A glutamate sits in a loop of the DUF1203 domain-containing protein, its charged side chain flanked by a valine and a tyrosine. That loop and the strands near it are the target for a 78-residue minibinder. Every structure and binding effect here is inferred by computation, and none has been observed in an experiment.

The target: MTTYHAHPIPPTALKELRSTDDGGRRTVPLTDEEGGSPLRCCLRRSAPGERIALVTYAPLRRWAAENGVDPGAYDEQGPVFIHAEECGGPQPDGLPFANAHRTLRRYSADGRILGGTLVDAPDDAAFHNAFDDPAVALVHVRAVEYGCFLYEVRRG

The starting binder: GRIIRLNFGFPITVDLDELMANSPNGPIGDFYVMKVGDYYLSFVFSDKDPDKVFVVLRDKKTKKKKSKIVDLKEVENQ

Folding the sequences together gives this model.
Amino acid sequence: MTTYHAHPIPPTALKELRSTDDGGRRTVPLTDEEGGSPLRCCLRRSAPGERIALVTYAPLRRWAAENGVDPGAYDEQGPVFIHAEECGGPQPDGLPFANAHRTLRRYSADGRILGGTLVDAPDDAAFHNAFDDPAVALVHVRAVEYGCFLYEVRRG
Amino acid sequence: GRIIRLNFGFPITVDLDELMANSPNGPIGDFYVMKVGDYYLSFVFSDKDPDKVFVVLRDKKTKKKKSKIVDLKEVENQ
Repeated sequence: MTTYHAHPIPPTALKELRSTDDGGRRTVPLTDEEGGSPLRCCLRRSAPGERIALVTYAPLRRWAAENGVDPGAYDEQGPVFIHAEECGGPQPDGLPFANAHRTLRRYSADGRILGGTLVDAPDDAAFHNAFDDPAVALVHVRAVEYGCFLYEVRRG
Repeated sequence: GRIIRLNFGFPITVDLDELMANSPNGPIGDFYVMKVGDYYLSFVFSDKDPDKVFVVLRDKKTKKKKSKIVDLKEVENQ
């Protein structure tokens, strides 16, 4: 059985996002008094008192640039939480944010949206089903409450 | 448009087609959100099940959530 891995925002992108986000705005750190914010740098929820930032992030734009393709009008950006400072990154202990319904949005190798499927949980079976279509190169896992990006999964 | 009538302990009526027409959300039309008092109400579509919509009500203060699946074949159209 294929094992899928969640890709956090990579360190090179995080360095940029901690100064200027993908919407062109200056990043402003804040203290997360309550905690529980879904952090995309390390794919866990923040503890109370952590220093975080809410930034605009364009995952498809960055993936497309990495792969030498142009997603055109399918490019989008949205709010994500990250640690304001360097962190230890994700722990290799399964698929993150897995205890809720998620949308799996599928993309082709050219960065075109192929569809979006609601799943009960983002588990290996759900990703296996998403990648059963050979046209799918990339999946974004998204929250259902506000449609925000959580992480990406690549064919693999 | 298609009229969705919900009861999460209080009644909510939504013209789904009007919401979708007036909302800038989602490049493929798979997600929509509106405010209802102190709540957010989200509508999530799935290409696997196009005749249904997953509806999530979230209390802004408590963060508590309730959800329902609505069968769009059974709703009124006005």

The glutamate is the target's Glu145, and the starting binder lays part of its sheet against it. Binder loops reach the target's strands around Arg105, Arg106 and Gly116 to Leu118. Each round mutates the incumbent, the best design so far, and mutations always refer to the binder.

Round 1 tries D47L. The binder's Asp47, in a loop, forms a salt bridge with the target's Arg106 and hydrogen bonds with Thr117 and the Gly116 backbone. After D47L, the binder is predicted to hold on far more loosely than the incumbent. No reliable bound structure emerges. Leucine is about the size of aspartate, but its side chain has neither charge nor hydrogen-bonding atoms, which probably explains the loss.

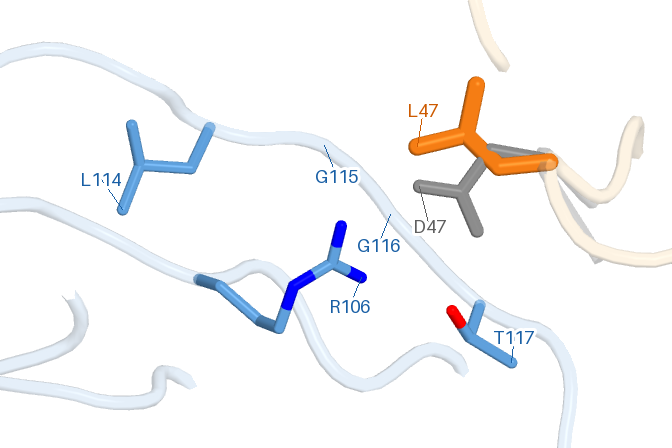
D47L overlaid on the earlier pose near the target's Arg106, Gly116 and Thr117, with the old side chain gray, the new one orange and target residues blue. Dashes in these pictures mark polar contacts in a single prediction; some don't hold up in repeat predictions, and the text doesn't count them.

Round 2 is D30E+F31L+V44E. The binder's Asp30 pairs with the target's Arg105 from a loop, while in the sheet Phe31 lies against Glu145, Tyr146 and Gly147, and Val44 against Val144. The prediction: a much worse binder. Its position on the target is uncertain. Putting a charge against a valine looks costly, though the longer acid or the missing ring could also be responsible.

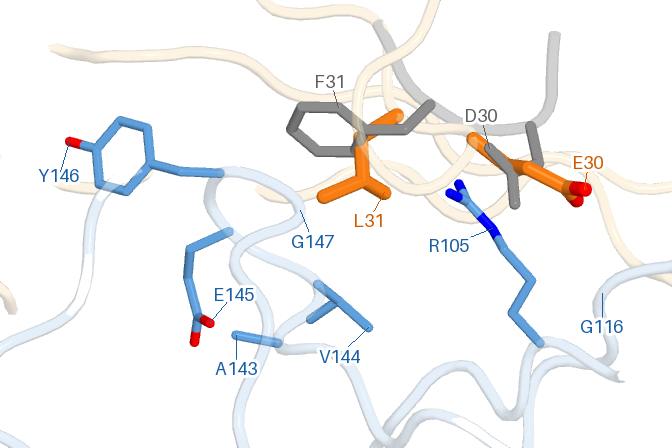
D30E and F31L overlaid on the earlier pose near the target's Arg105 and Val144 to Gly147.

In round 3, D30Y+V33G+S42K replaces Arg105's partner and two strand residues: Val33, which grazes the target's Glu145, and Ser42, which hydrogen bonds to its backbone. This one gets flagged as probably far looser than the incumbent, with no convincing complex. Lysine might seem a good match for a glutamate, but the serine was binding the backbone, where a long side chain may not fit. The other mutations cloud that reading.

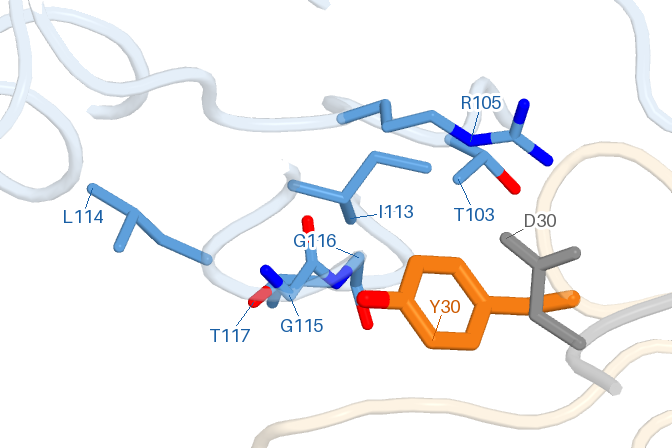
D30Y overlaid on the earlier pose near the target's Thr103 and Arg105.

Round 4 brings P27S+V56M+K65Y. The binder's loop residue Pro27 rests on the target's Glu76 and Ile113. On the strands, Val56 brushes Val144 and Lys65 makes a salt bridge with Glu145. One would expect this variant to bind much more weakly. It finds no dependable placement, perhaps because it gives up both a charge pair and a loop-stiffening proline.

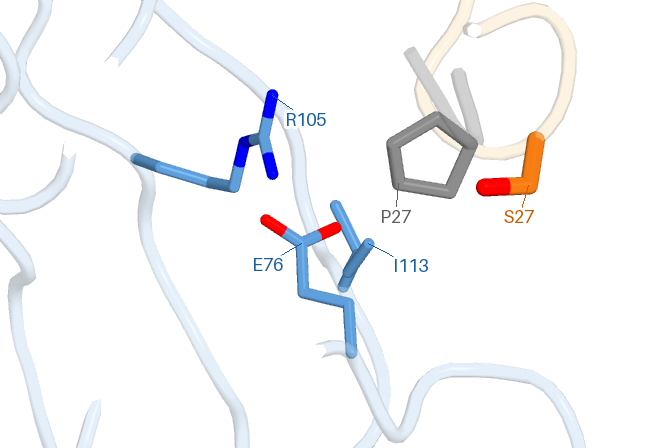
P27S overlaid on the earlier pose near the target's Glu76 and Ile113.

Round 5 makes one mutation, S46T. The binder's Ser46 sits in a loop against the target's Thr117 and Leu118, hydrogen bonding to the Leu118 backbone. After S46T, the modelled grip is far looser, and the binding mode is unclear. Threonine keeps the hydroxyl and adds only a methyl, which suggests there is little spare room here, or that the loop cannot take a branched residue.

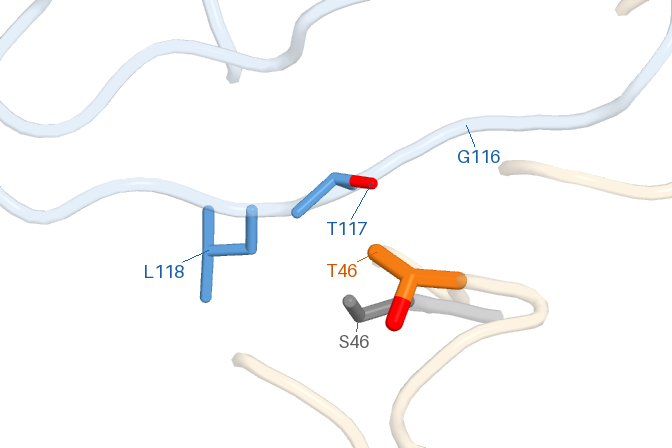
S46T beside the target's Gly116, Thr117 and Leu118.

Round 6 combines I28V+F31E+D47E. The binder's Ile28, in a loop, touches the target's Ile113 and Gly115, Phe31 covers the Glu145 loop, and Asp47 pairs with Arg106. The computed result: a much worse binder, without a trustworthy pose. Position 47 keeps its charge but changes its reach, and position 31 brings an acid toward Glu145. Either could hurt, as could trimming Ile28.

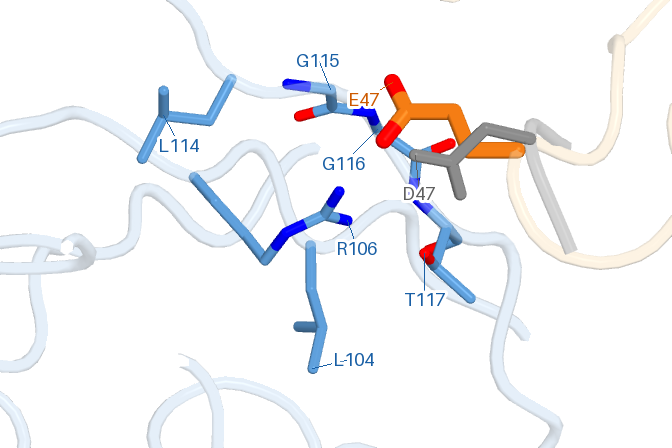
D47E overlaid on the earlier pose near the target's Arg106, Gly116 and Thr117.

Round 7, D30E+D47P+K65Q, alters the binder's salt bridges to the target's Arg105, Arg106 and Glu145 together. The flag reads probably far looser than the incumbent. No bound arrangement is credible. Proline and glutamine carry no charge, and proline also lacks a backbone NH, so there are several plausible causes.

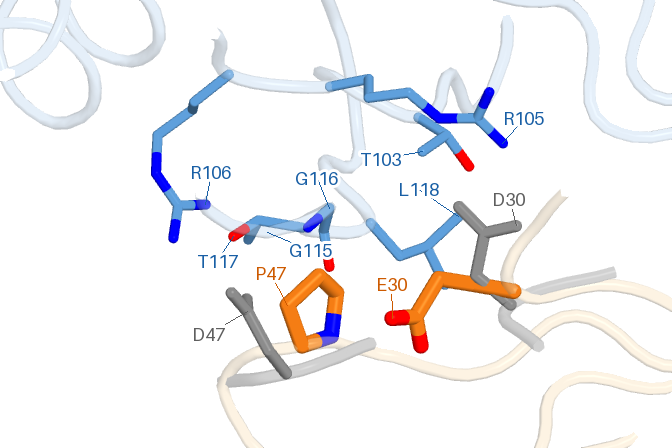
D47P and D30E overlaid on the earlier pose near the target's Arg105, Arg106 and Gly116.

Round 8 tests F31Y+V33F+D47K, changing the binder's Phe31 and Val33 beside the target's Glu145, and Asp47 beside Arg106. One would expect much weaker binding from this variant. The complex is too uncertain to read. Lysine facing arginine is a likely problem, and it leaves us unable to judge the two aromatic mutations.

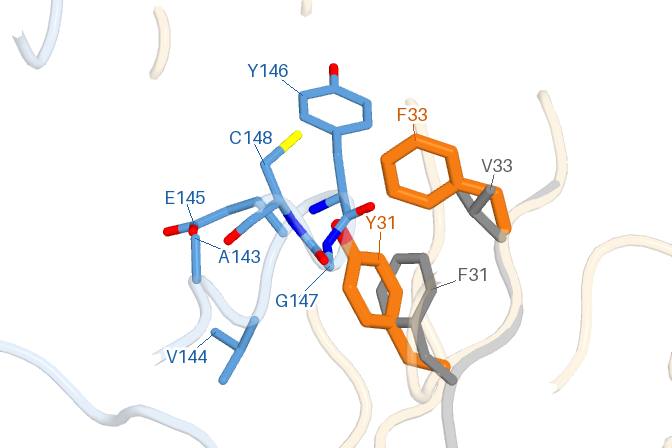
F31Y and V33F overlaid on the earlier pose near the target's Val144 to Gly147.

Round 9 is Y40Q+S46T+R58N. In the binder's sheet, Tyr40 leans on the target's Tyr146, and Arg58 on both Glu145 and Tyr146. Ser46 holds the Leu118 backbone. With these mutations, the predicted hold is far looser, and no clear pose appears. S46T did that alone, so we learn little about the other two.

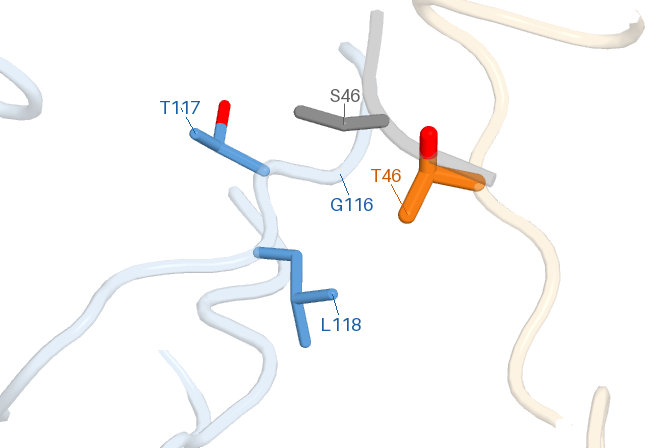
S46T near the target's Gly116 to Leu118.

Round 10 tries S42K+S46M+F54L. The binder's two serines bond to the target's backbone at Glu145 and Leu118, and Phe54, on a strand, sits against His101 and Leu118. The forecast: a worse binder. It docks differently, with Lys42 paired to the target's Glu34, Met46 on Arg45, and Leu54 on Gly35 and Pro48. Losing both serine hydroxyls may be what dislodges it from the original site.

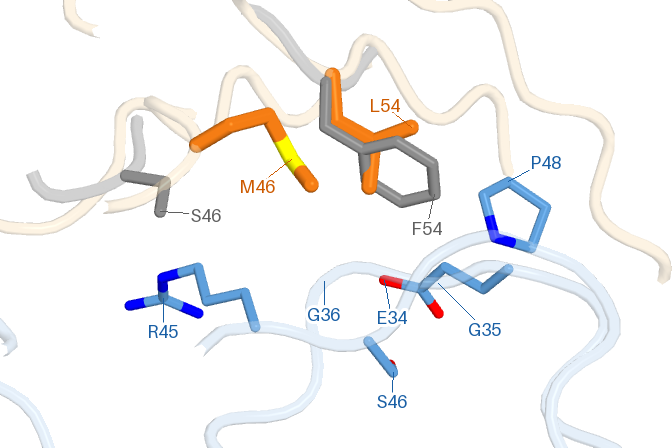
F54L and S46M near the target's Gly35, Arg45 and Pro48, with the old binder overlaid on the new pose.

Round 11 is I28L, at the binder loop position touching the target's Ile113 and Gly115. It is flagged as probably looser than the incumbent. Leu28 reaches the same residues, but the neighboring Pro27 loses touch with Ile113. Moving the side chain's branch point seems to nudge the loop.

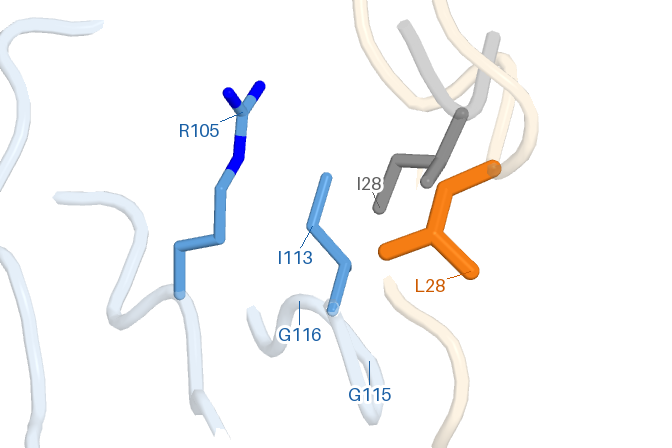
I28L beside the target's Ile113 and Gly115.

Round 12 tries I69F. The binder's Ile69 lies on a strand and makes no lasting contact with the target. One would expect the I69F variant to bind more tightly than the incumbent. Phe69 reaches the target's Leu118, so the longer, flat side chain probably extends the hydrophobic patch around that leucine. I69F is carried forward.

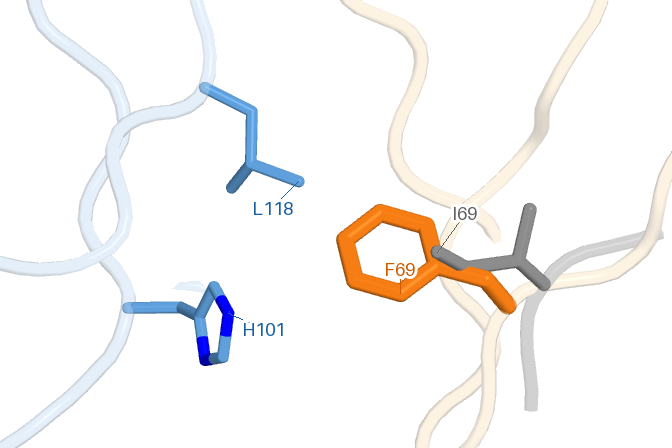
I69F beside the target's His101 and Leu118.

Round 13 makes three strand mutations, V33S+F54L+R58I. The binder's Val33 skims the target's Glu145, and Phe54 meets His101 and Leu118. Arg58 lies along Glu145 and Tyr146, by now hydrogen bonding to the latter. After these mutations, the binder is predicted to hold on more tightly. Leu54 keeps the old partners and adds Val144, which the binder's Val56 now presses against too. Ile58 stays on Glu145 without the hydrogen bond, and Ser33 makes no regular contact. Smaller side chains may let the sheet settle closer, but no mutation can take the credit alone. All three join the incumbent.

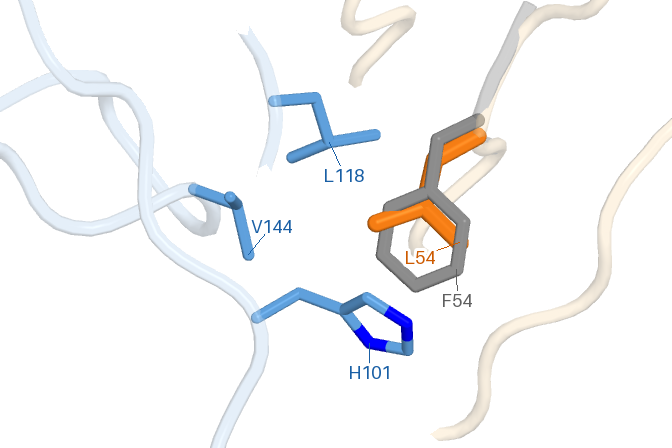
F54L beside the target's His101, Leu118 and Val144.

Round 14 tests S46H, at the binder serine bonded to the target's Leu118 backbone. The prediction: a far worse binder, with no well-defined complex. Histidine can hydrogen bond, but its ring is bulky. Like threonine and methionine, it may simply be too large for this spot.

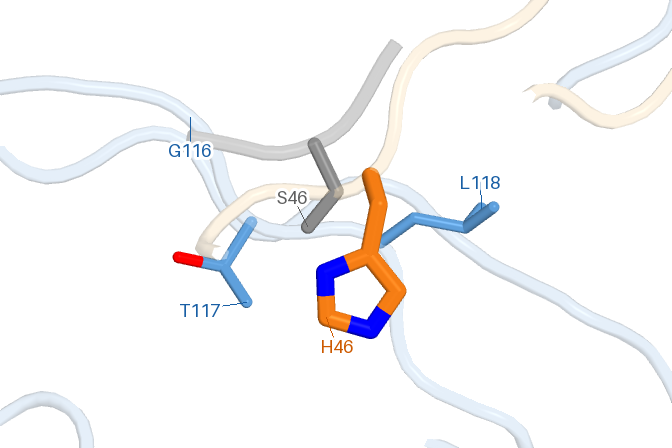
S46H overlaid on the earlier pose near the target's Gly116 to Leu118.

Round 15 is G29R. The binder's Gly29 is a loop residue with no consistent target contact. This mutation is flagged as probably tighter than the incumbent. Arg29 makes no consistent contact either, but its neighbors shift. Ile28 leaves the target's Ile113 and Gly115 for Arg105, and Asp30 gains Thr103 and Gly116, while Asp47 gives up a hydrogen bond to the Gly116 backbone. Replacing a flexible glycine may favor a better loop shape, although the contacts alone do not settle it. G29R is kept.

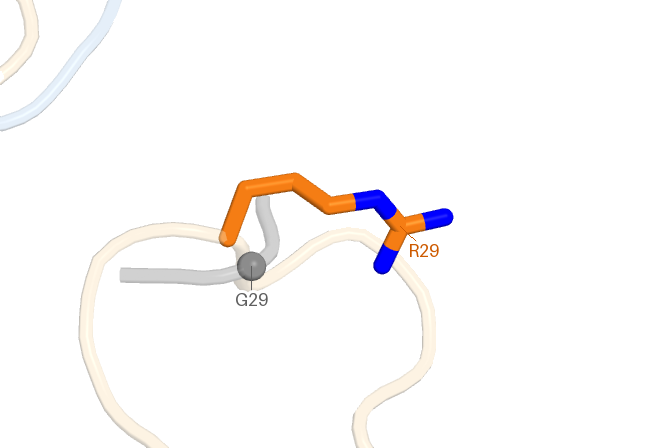
G29R, with no target residue close enough to be drawn.

Round 16 combines D30Y+D47Q+K48F. The binder's aspartates pair with the target's Arg105 and Arg106, and Lys48, in a loop, rests on Thr117. One would expect this variant to bind far more weakly. It cannot be placed with any certainty, plausibly because both arginines lose their acidic partners.

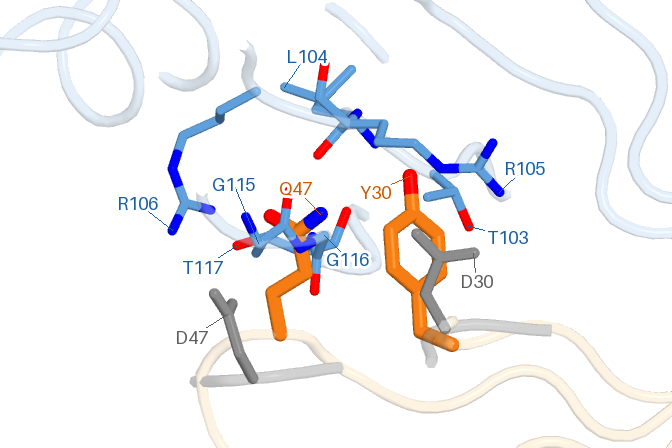
D47Q and D30Y overlaid on the earlier pose near the target's Arg105, Arg106 and Gly116.

Round 17 tries I28H, with the binder's Ile28 now lying against the target's Arg105. After I28H, the computed hold is looser than the incumbent's. His28 keeps Arg105 and adds Glu76 and Ile113, but Asp30 slips off Gly116 and Val56 off Glu145. As with leucine, the cost seems to fall on contacts made by other residues.

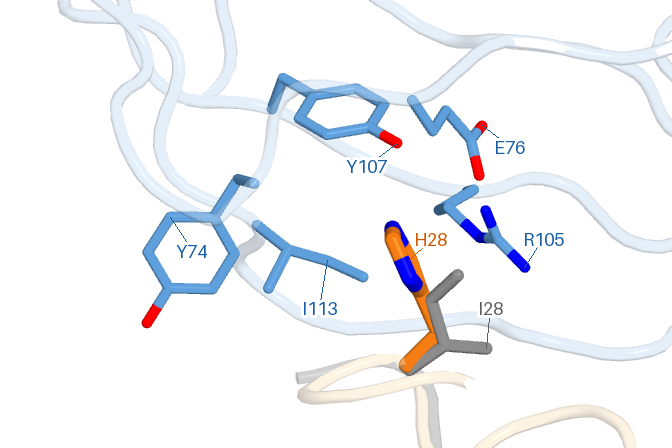
I28H beside the target's Glu76, Arg105 and Ile113.

Round 18 is P27Y+D47F+F69P. The binder's Pro27 now touches the target's Tyr74 and Ile113, Asp47 pairs with Arg106, and Phe69 covers His101 and Leu118. The modelled outcome: a much worse binder, lacking a believable pose. A lost salt bridge and a proline in a strand are both reasonable suspects.

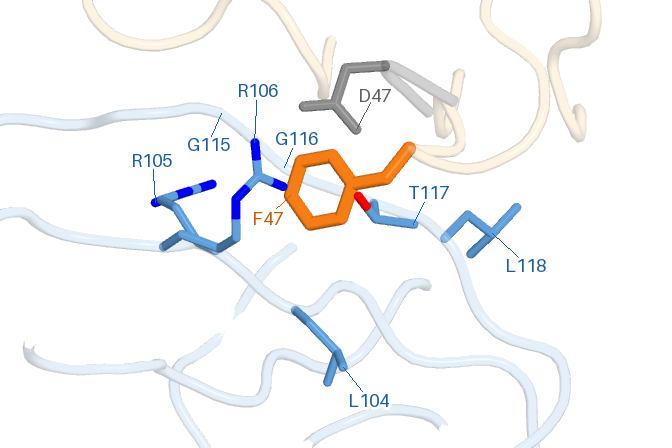
D47F overlaid on the earlier pose near the target's Arg106, Gly116 and Thr117.

The best design overall is the incumbent from round 15, carrying G29R+V33S+F54L+R58I+I69F. It has a confidently modelled interface and is predicted to bind far better than the starting design.

Its sequence: GRIIRLNFGFPITVDLDELMANSPNGPIRDFYSMKVGDYYLSFVFSDKDPDKVLVVLIDKKTKKKKSKFVDLKEVENQ

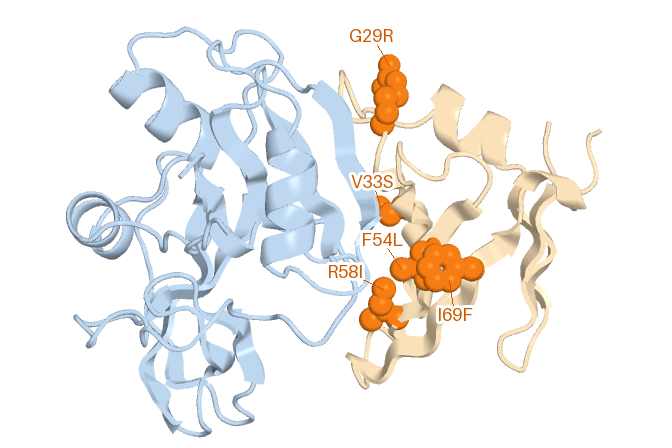
The final complex, with the target pale blue, the binder pale orange and side chains that differ from the start shown as orange spheres.

What does this target want? Along its strands, the predictions favor short polar side chains: serine at binder position 46 for the Leu118 backbone, and aspartate at 47 for Arg106, Gly116 and Thr117. Avoid anything larger at 46, and keep the acid at 47. Aspartate at 30, facing Arg105, also looks worth keeping, though it was only changed alongside other residues.

The same caveat applies around the target's Glu145, where the favored design has binder Ser42 on the backbone, Lys65 for the charge, and Phe31, Tyr40 and Ile58 covering the loop. Across the target's His101, Leu118 and Val144, the predictions favor hydrophobic side chains, with phenylalanine at binder position 69, leucine at 54 (tested only in combination) and valine at 44. In the binder's loop near Arg105, they prefer arginine to glycine at 29, and isoleucine to leucine or histidine at 28. Avoid judging a mutation there by its own contacts, since what it does to its neighbors appears to matter more.